Mutating a minibinder against PTS sugar transporter subunit IIA

The surface that this binder covers on PTS sugar transporter subunit IIA is a largely hydrophobic patch of strands, bordered by a helix, loops and the tail of the target chain. The binder is a helical protein of 64 residues.

Target sequence: MLNDWLNADHIQLCDQVTDWQEAVTLSAQPLLQRGVITADYLTAIFQQHQALGPYYVLAPGIAMPHARPEEGAKALGLSLLKINQGVHFQSEDNDPVFVVVMLSAPDSSSHIDMISQLACSAAGDFA

Starting binder sequence: MSEKERIKREIIESMKEGGPAFMEVVEKYSKEALFEALTELFKEAKTEKAKLAVAVMMYVVSQQ

Predicted structure:
């Protein structure tokens, strides 16, 4: 099995967190430490959640916090935080959240490139 | 074969070709049907790389 290109430092396991703010903050740490995102990117996510609700809780149990690239996405990056006990993000339909994937993409085409880079080697990794 | 299972198969097949192939699948189906299939693929993913790939796909669908 190949090592994932985002393994040790970008994948975190924890039992529980206090609230959705802690979950987002923890998921951001590997990207902040490497300069992939700025503190302003994290601030933008918090502000938009407070203003609009949990717009990035995309499916039952899964959150993908993100802001606009000009708000602080400096490089392409991903991290994953698994929260065994789950945490409420105030989503009407998708709480509790057990997995937070932080995404940074400097431009709109970067998401397609991420799929290409991740997907080819992962195509056989489904039950 | 249900629509959900067909979509899951098409998504997996598109992964062998990359992001542009996935976008072709996105154009064929409703956002709701795509999310239902992707949620199941996320649960079925055996590796963290596969989970991340599906998560990025969900994000891309959410932006459509």
């Amino acid at each position: 099995m190949l090592n994932d290109w985002l393994n040790a430092d970008h994948i975190q396991l924890c039992d529980q967190v206090t609230d959705w703010q802690e979950a987002v903050t923890l998921s951001a740490q590997p990207l902040l430490q490497r300069g992939v995102i700025t503190a302003d990117y994290l601030t933008a996510i918090f502000q938009q959640h407070q203003a609009l609700g949990p717009y990035y809780v995309l499916a039952p149990g899964i959150a993908m916090p993100h802001a606009r690239p000009e708000e602080g996405a400096k490089a392409l990056g991903l991290s994953l935080l698994k929260i065994n006990q789950g945490v409420h993000f105030q989503s009407e339909d998708n709480d509790p959240v057990f997995v937070v994937v932080m995404l940074s993409a400097p431009d709109s085409s970067s998401h397609i490139d991420m799929i290409s880079q991740l997907a080819c080697s992962a195509a056989g990794d489904f039950a | 074969m249900s629509e959900k299972e067909r979509i899951k198969r098409e998504i997996i097949e598109s992964m062998k070709e990359g992001g542009p192939a996935f976008m072709e699948v996105v154009e064929k189906y409703s956002k709701e049907a795509l999310f239902e299939a992707l949620t199941e693929l996320f649960k079925e993913a055996k590796t963290e790389k596969a989970k991340l790939a599906v998560a990025v796909m969900m994000y891309v669908v959410s932006q459509q």

All structures and binding outcomes here are computed, and none has been checked by experiment.

At the start, the binder's fourth helix lies across target L78, L80, V101 and L103. Its first two helices meet the target helix that carries I112 and A119, and its third helix and the following loop reach the target's tail, D125 to A127. Each step mutates the running best, which is initially the starting design.

What happens when the binder takes T39V in its third helix and Y59D in its fourth?

Prediction: The pair is disfavored by the calculation and is dropped. Beforehand, T39 only grazes target A59 and P60, while Y59 rests against target M64, H66, L103 and H111. The mutant cannot be placed reliably on the target, so its contacts offer no explanation.

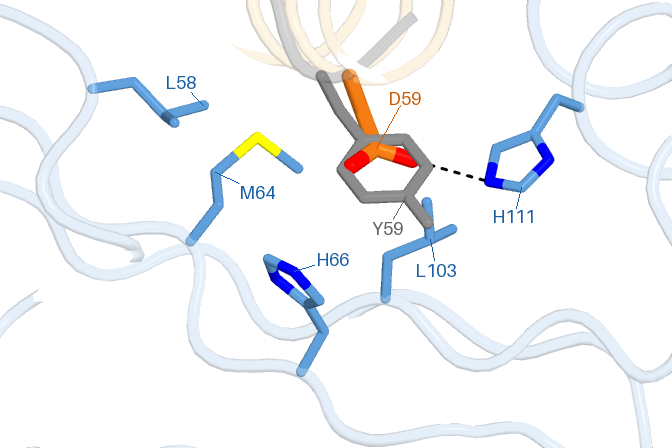
Y59D beside target M64, H66, L103 and H111, with the old side chain in gray, the new one in orange and the target's residues in blue. Each close-up shows one of several predicted models, with close polar atoms joined by dashes; a bond that most other predictions lack is treated as absent in the text.

How does V56M, in the fourth helix, affect the starting design?

Prediction: Computed binding is essentially unchanged, and the starting design stays. Like valine, methionine touches target L78, L103 and M114. It adds target M64 and H111 but gives up I115, an exchange that may roughly balance.

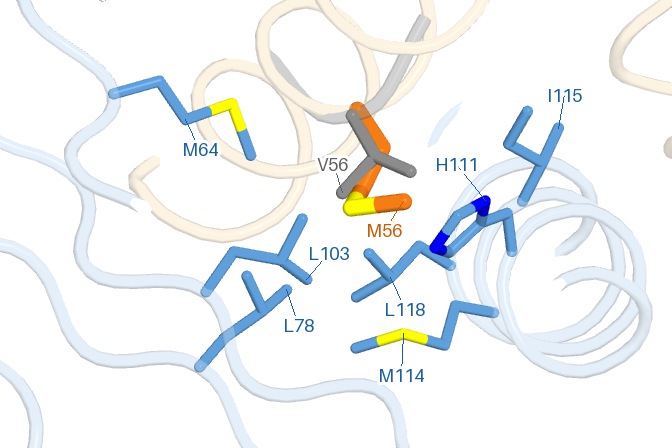
V56M among target M64, L78, L103, H111, M114 and I115.

What does K51M do, earlier in the same helix?

Prediction: Computed binding goes up sharply, and K51M is carried forward. Lysine has no stable partner on the target, whereas methionine reaches target L80, which binder E48 now also touches. An uncharged, flexible side chain probably suits this hydrophobic strand residue better.

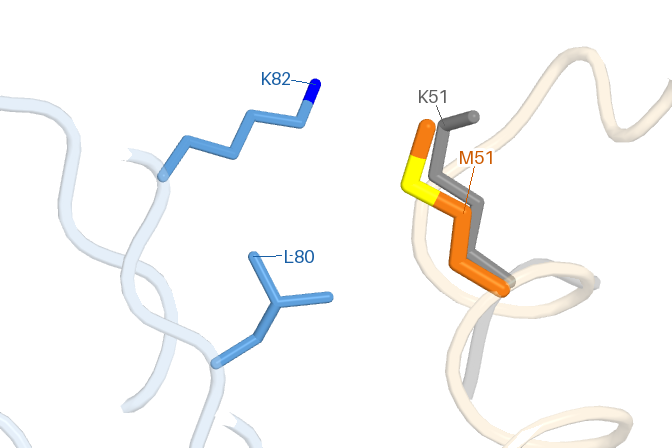
K51M with target L80 and K82.

What follows from A53G, also in the fourth helix?

Prediction: The mutant is a poorer predicted binder and is set aside. Alanine's methyl group sits against target L118, which glycine hardly reaches. The lost packing and glycine's weak preference for helices could both contribute.

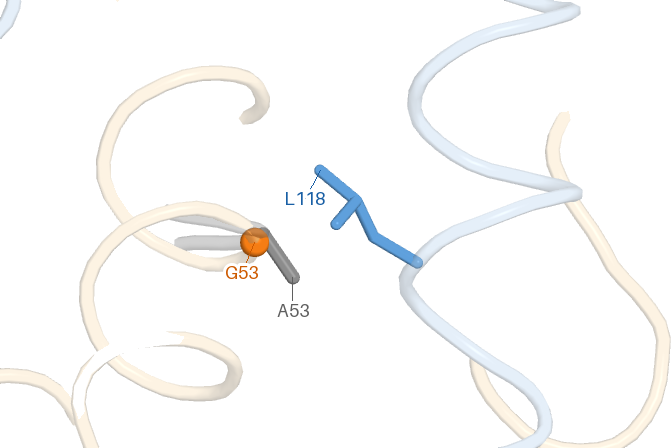
A53G next to target L118.

How do L41Y in the third helix and E48L in the fourth fare together?

Prediction: They are strongly disfavored by the calculation. Tyrosine keeps the contact with target F126. Leucine at 48 still meets target I11 and L80 but cannot form glutamate's salt bridge to target K82, and binder M51 loses target L80. These losses may matter, though the pair does not separate the mutations' effects.

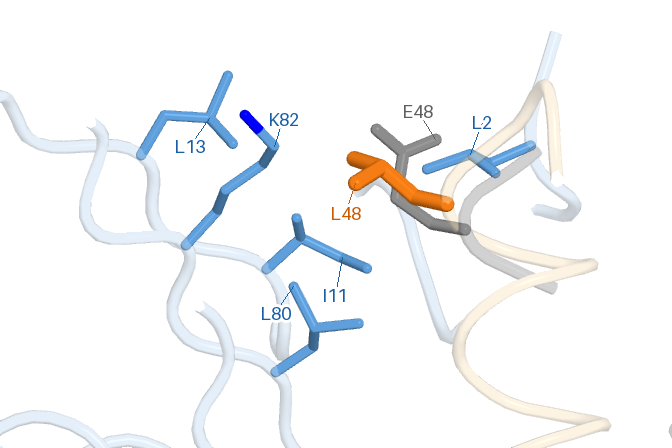
E48L with target I11, L80 and K82.

What is the effect of F42Y in the third helix?

Prediction: Computed binding goes down steeply. Either ring contacts target I62 and V99, but with tyrosine, binder E48 loses its salt bridge to target K82, and both E48 and binder M51 leave target L80. The added hydroxyl may fit poorly in this nonpolar spot and shift its neighbors.

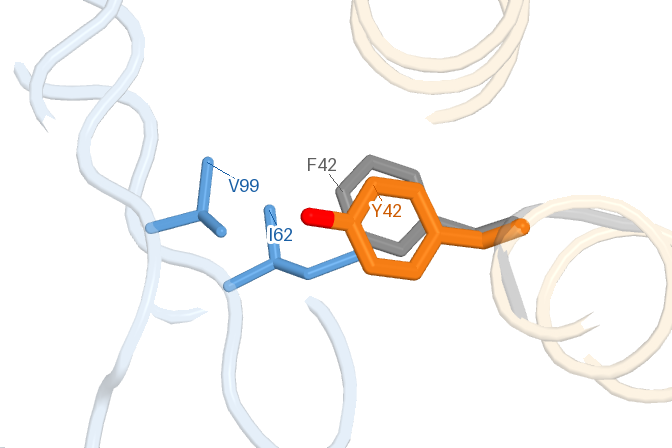
F42Y beside target I62 and V99.

How does the binder respond to L41E?

Prediction: It becomes a far poorer predicted binder. Leucine lies against target F126, while glutamate scarcely brushes it. Binder M15 also loses target A122, A123 and its backbone hydrogen bond to target C120. A charge beside the aromatic ring plausibly unsettles this end of the target.

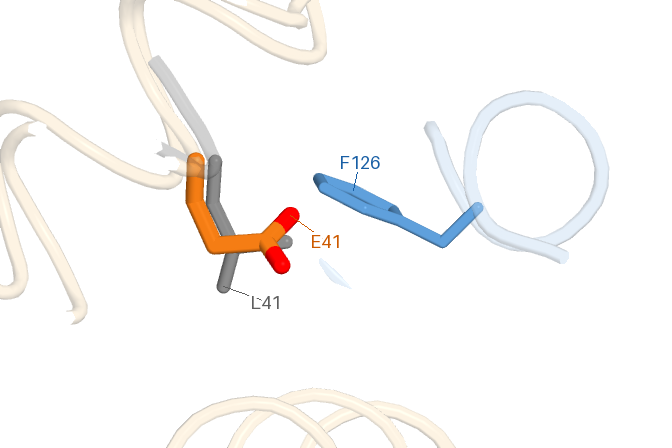
L41E next to target F126.

What does the calculation make of F42L?

Prediction: The mutation is computed to be unfavorable, so F42 stays. Leucine retains target I62 but not V99, and the salt bridge from binder E48 to target K82 disappears. Together with F42Y, this suggests a site suited to both phenylalanine's reach and its nonpolar tip.

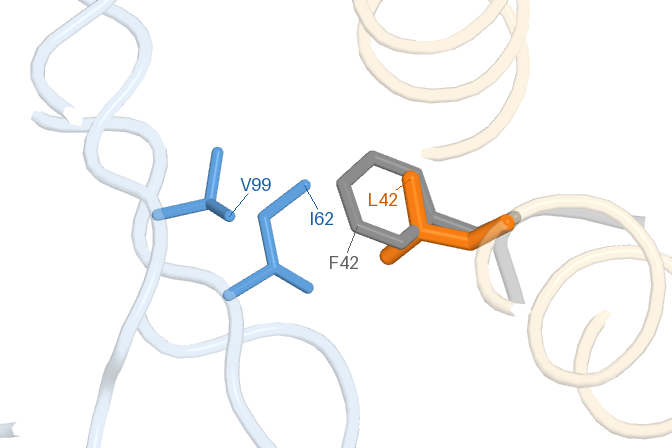
F42L beside target I62 and V99.

What comes of A50V, near the start of the fourth helix?

Prediction: Computed binding goes down. Valine keeps alanine's contact with target F126 and adds D125, but binder M15 parts from target C120, A122 and A123. The branched side chain may crowd the target's tail.

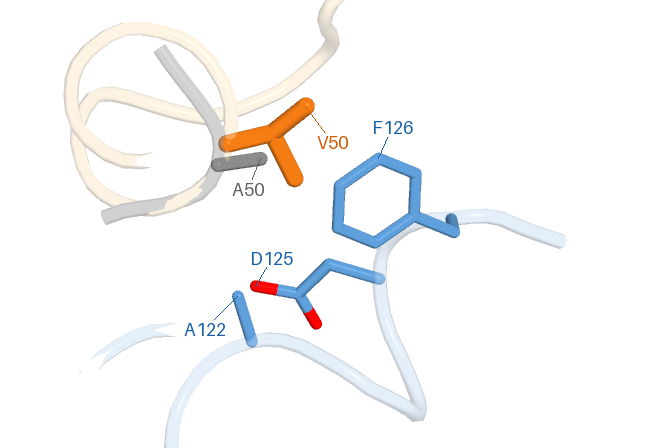
A50V with target A122, D125 and F126.

What if A45Y, in the loop before the fourth helix, is paired with M58Q within that helix?

Prediction: The combination is computed to be highly unfavorable. Tyrosine adds target D125 to alanine's contact with F126, while glutamine largely surrenders methionine's hold on target A59 and I62. Binder M15 again loses target C120, A122 and A123. Crowding at the tail, lost hydrophobic packing or both could be responsible.

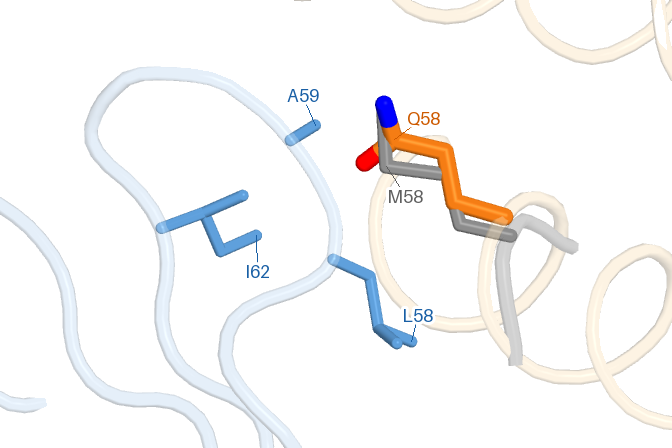
M58Q with target L58, A59 and I62.

How does V60Y, late in the fourth helix, turn out?

Prediction: Computed binding holds about level, and the mutation is not kept. Valine only skims target H111 and I115. Tyrosine reaches target I112, but binder K49 loses target A122, perhaps offsetting the gain.

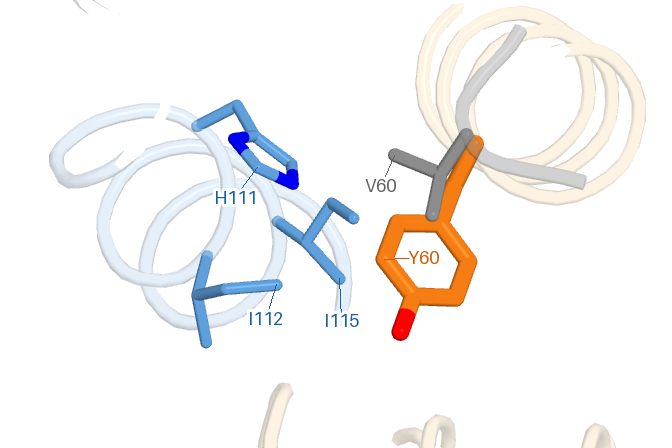
V60Y near target H111, I112 and I115.

What results from combining G18Y, in the loop after the first helix, with Y59L?

Prediction: This design is a much poorer predicted binder. Position 18 has only marginal contact with the target before and after. Leucine at 59 keeps target M64, H66 and L103 but misses H111, and binder E48 loses its salt bridge to target K82. Removing the ring may hurt, as may replacing a flexible loop glycine.

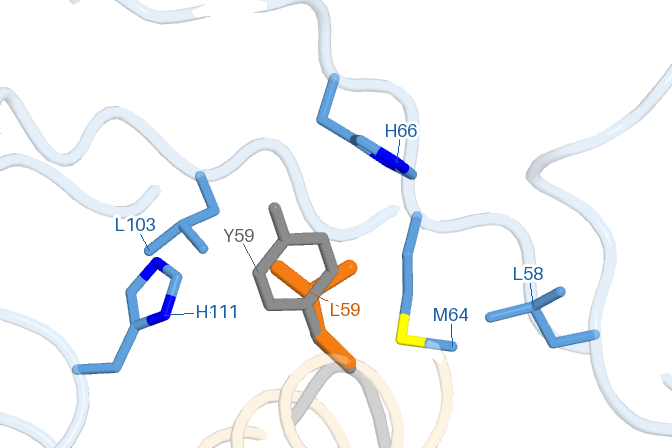
Y59L among target M64, H66, L103 and H111.

What does Y59K do on its own?

Prediction: It is disfavored by the calculation. Lysine preserves tyrosine's contacts with target M64 and H66 but not those with L103 and H111. A slender, charged chain probably fills this site less well than a broad ring.

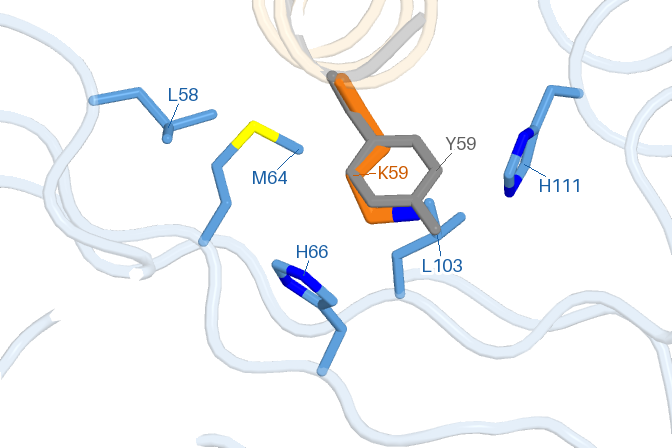
Y59K among target M64, H66, L103 and H111.

How does V56M fare in the running best, which now carries K51M?

Prediction: It is favored by the calculation and joins the running best. Here valine touches target L78, M114 and I115, and methionine keeps these while adding L103 and H111. On the starting design the same mutation sacrificed target I115, which may explain why it made no clear difference there.

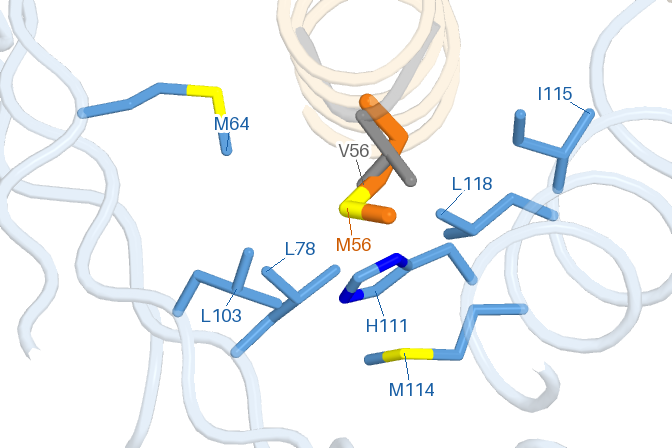
V56M with target L78, L103, H111, M114 and I115.

What is the outcome of T47E, just before the fourth helix?

Prediction: Computed binding goes down, and T47 remains. Glutamate still touches target D125 but lacks threonine's hydrogen bond to it. Bringing negative charges together is likely an added cost.

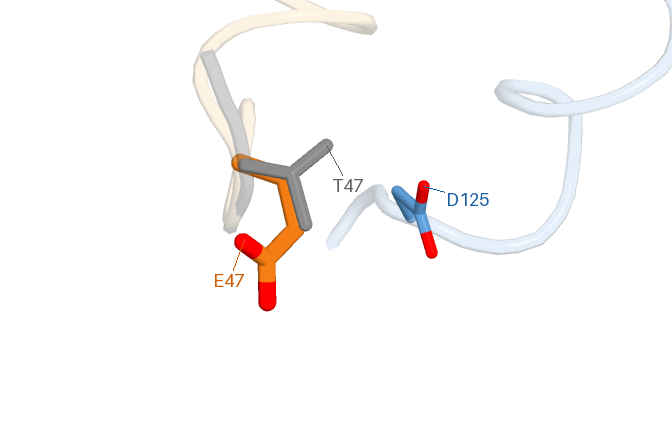
T47E next to target D125.

What about K46F in the same loop?

Prediction: The mutation is computed to be unfavorable. Phenylalanine keeps lysine's contacts with target D125, F126 and A127, including the backbone hydrogen bond to D125, so the local contacts do not explain the result. Farther away, binder L52 loses target L78 and binder T39 gains target P60.

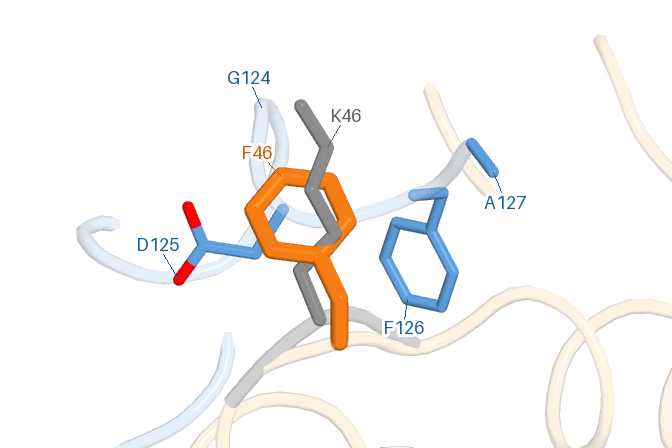
K46F with target D125, F126 and A127.

How does M23Q in the second helix affect the design?

Prediction: It yields a poorer predicted binder. Methionine leans on target I112, whereas glutamine finds no lasting contact. Binder P20 and F22 also lose target I112 and I115, respectively, suggesting that a nonpolar residue here helps seat the second helix.

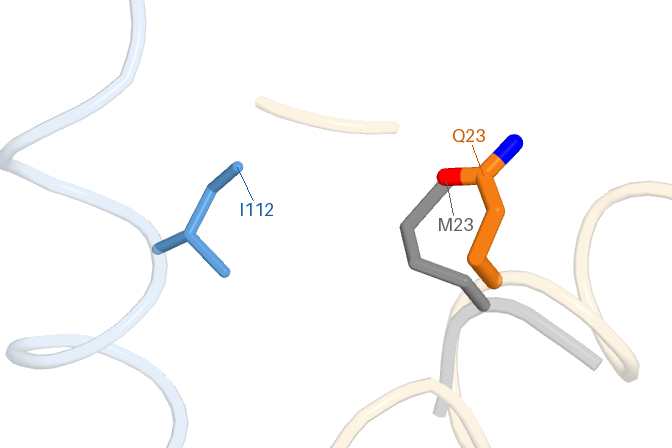
M23Q next to target I112.

What happens with the neighboring mutations Y59A and V60F?

Prediction: Computed binding goes down by a wide margin. Alanine retains little of tyrosine's contact with target M64, H66, L103 and H111. Phenylalanine adds target H111 and I112 to valine's I115, but binder P20 loses target I112. The emptied site at 59 is a plausible cause, although neither mutation is tested alone.

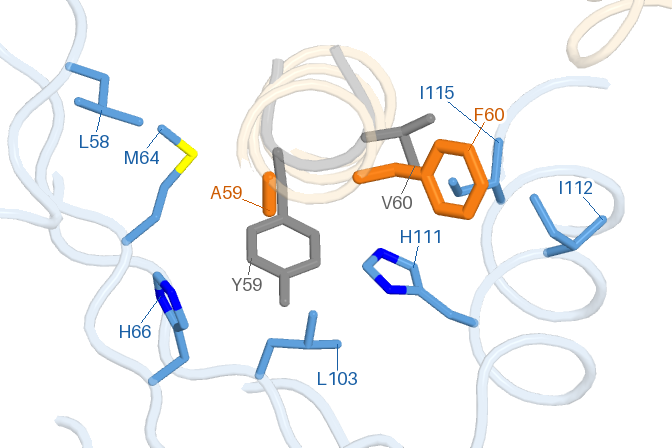
Y59A and V60F with target M64, H66, L103, H111, I112 and I115.

What do F35M in the third helix and Y59F do together?

Prediction: They give a better predicted binder, which becomes the running best. Position 35 still touches target L58, and the ring at 59 still meets target M64, H66, L103 and H111, while binder A55 loses target M64. The contacts do not account for the gain, and neither mutation can be credited separately.

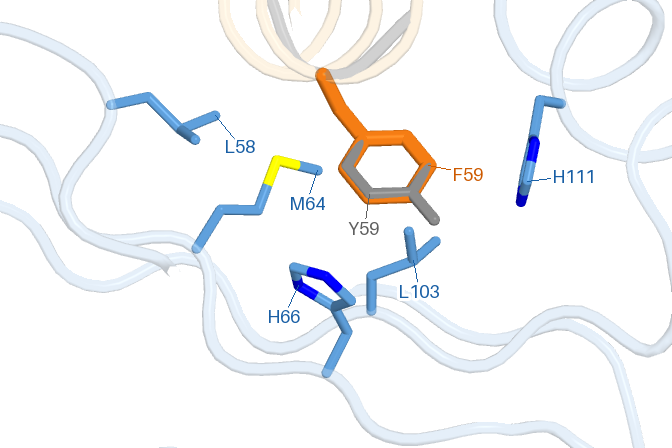
Y59F among target M64, H66, L103 and H111.

The best design overall carries F35M, K51M, V56M and Y59F. It is a far better predicted binder than the starting design, and its interface is modelled with confidence.

Final binder sequence: MSEKERIKREIIESMKEGGPAFMEVVEKYSKEALMEALTELFKEAKTEKAMLAVAMMMFVVSQQ

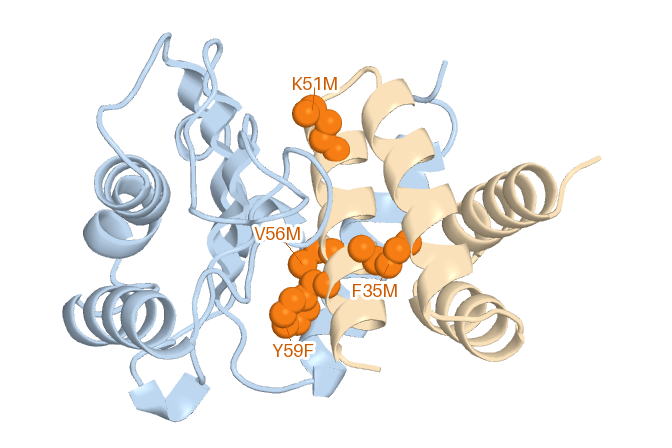
The final complex, with the target in pale blue, the binder in pale orange and the side chains changed by F35M, K51M, V56M and Y59F as orange spheres.

Against this target, the predictions favor a hydrophobic helix face laid over the strands, with binder L52 at its center. Methionine at binder position 51, near target L80 and K82, brings the largest computed gain, and methionine at 56 helps once it is present. Binder position 59 appears to want an aromatic ring spanning target M64, H66, L103 and H111, with no evident need for a hydroxyl.

Around that core, the predictions favor binder F42 against target I62 and V99, binder M23 against target I112, and binder A53 against target L118. Target F126 is best accommodated by nonpolar binder L41 and small binder A50. The best design also has a hydrogen bond from binder T47 to target D125 and a salt bridge from binder E48 to target K82.

On the binder, the predictions argue against glutamate at 41 or 47, lysine at 59, glutamine at 23, tyrosine or leucine at 42, phenylalanine at 46, valine at 50 and glycine at 53. They favor nonpolar side chains sized to each hydrophobic site, with matched polar partners at the edges.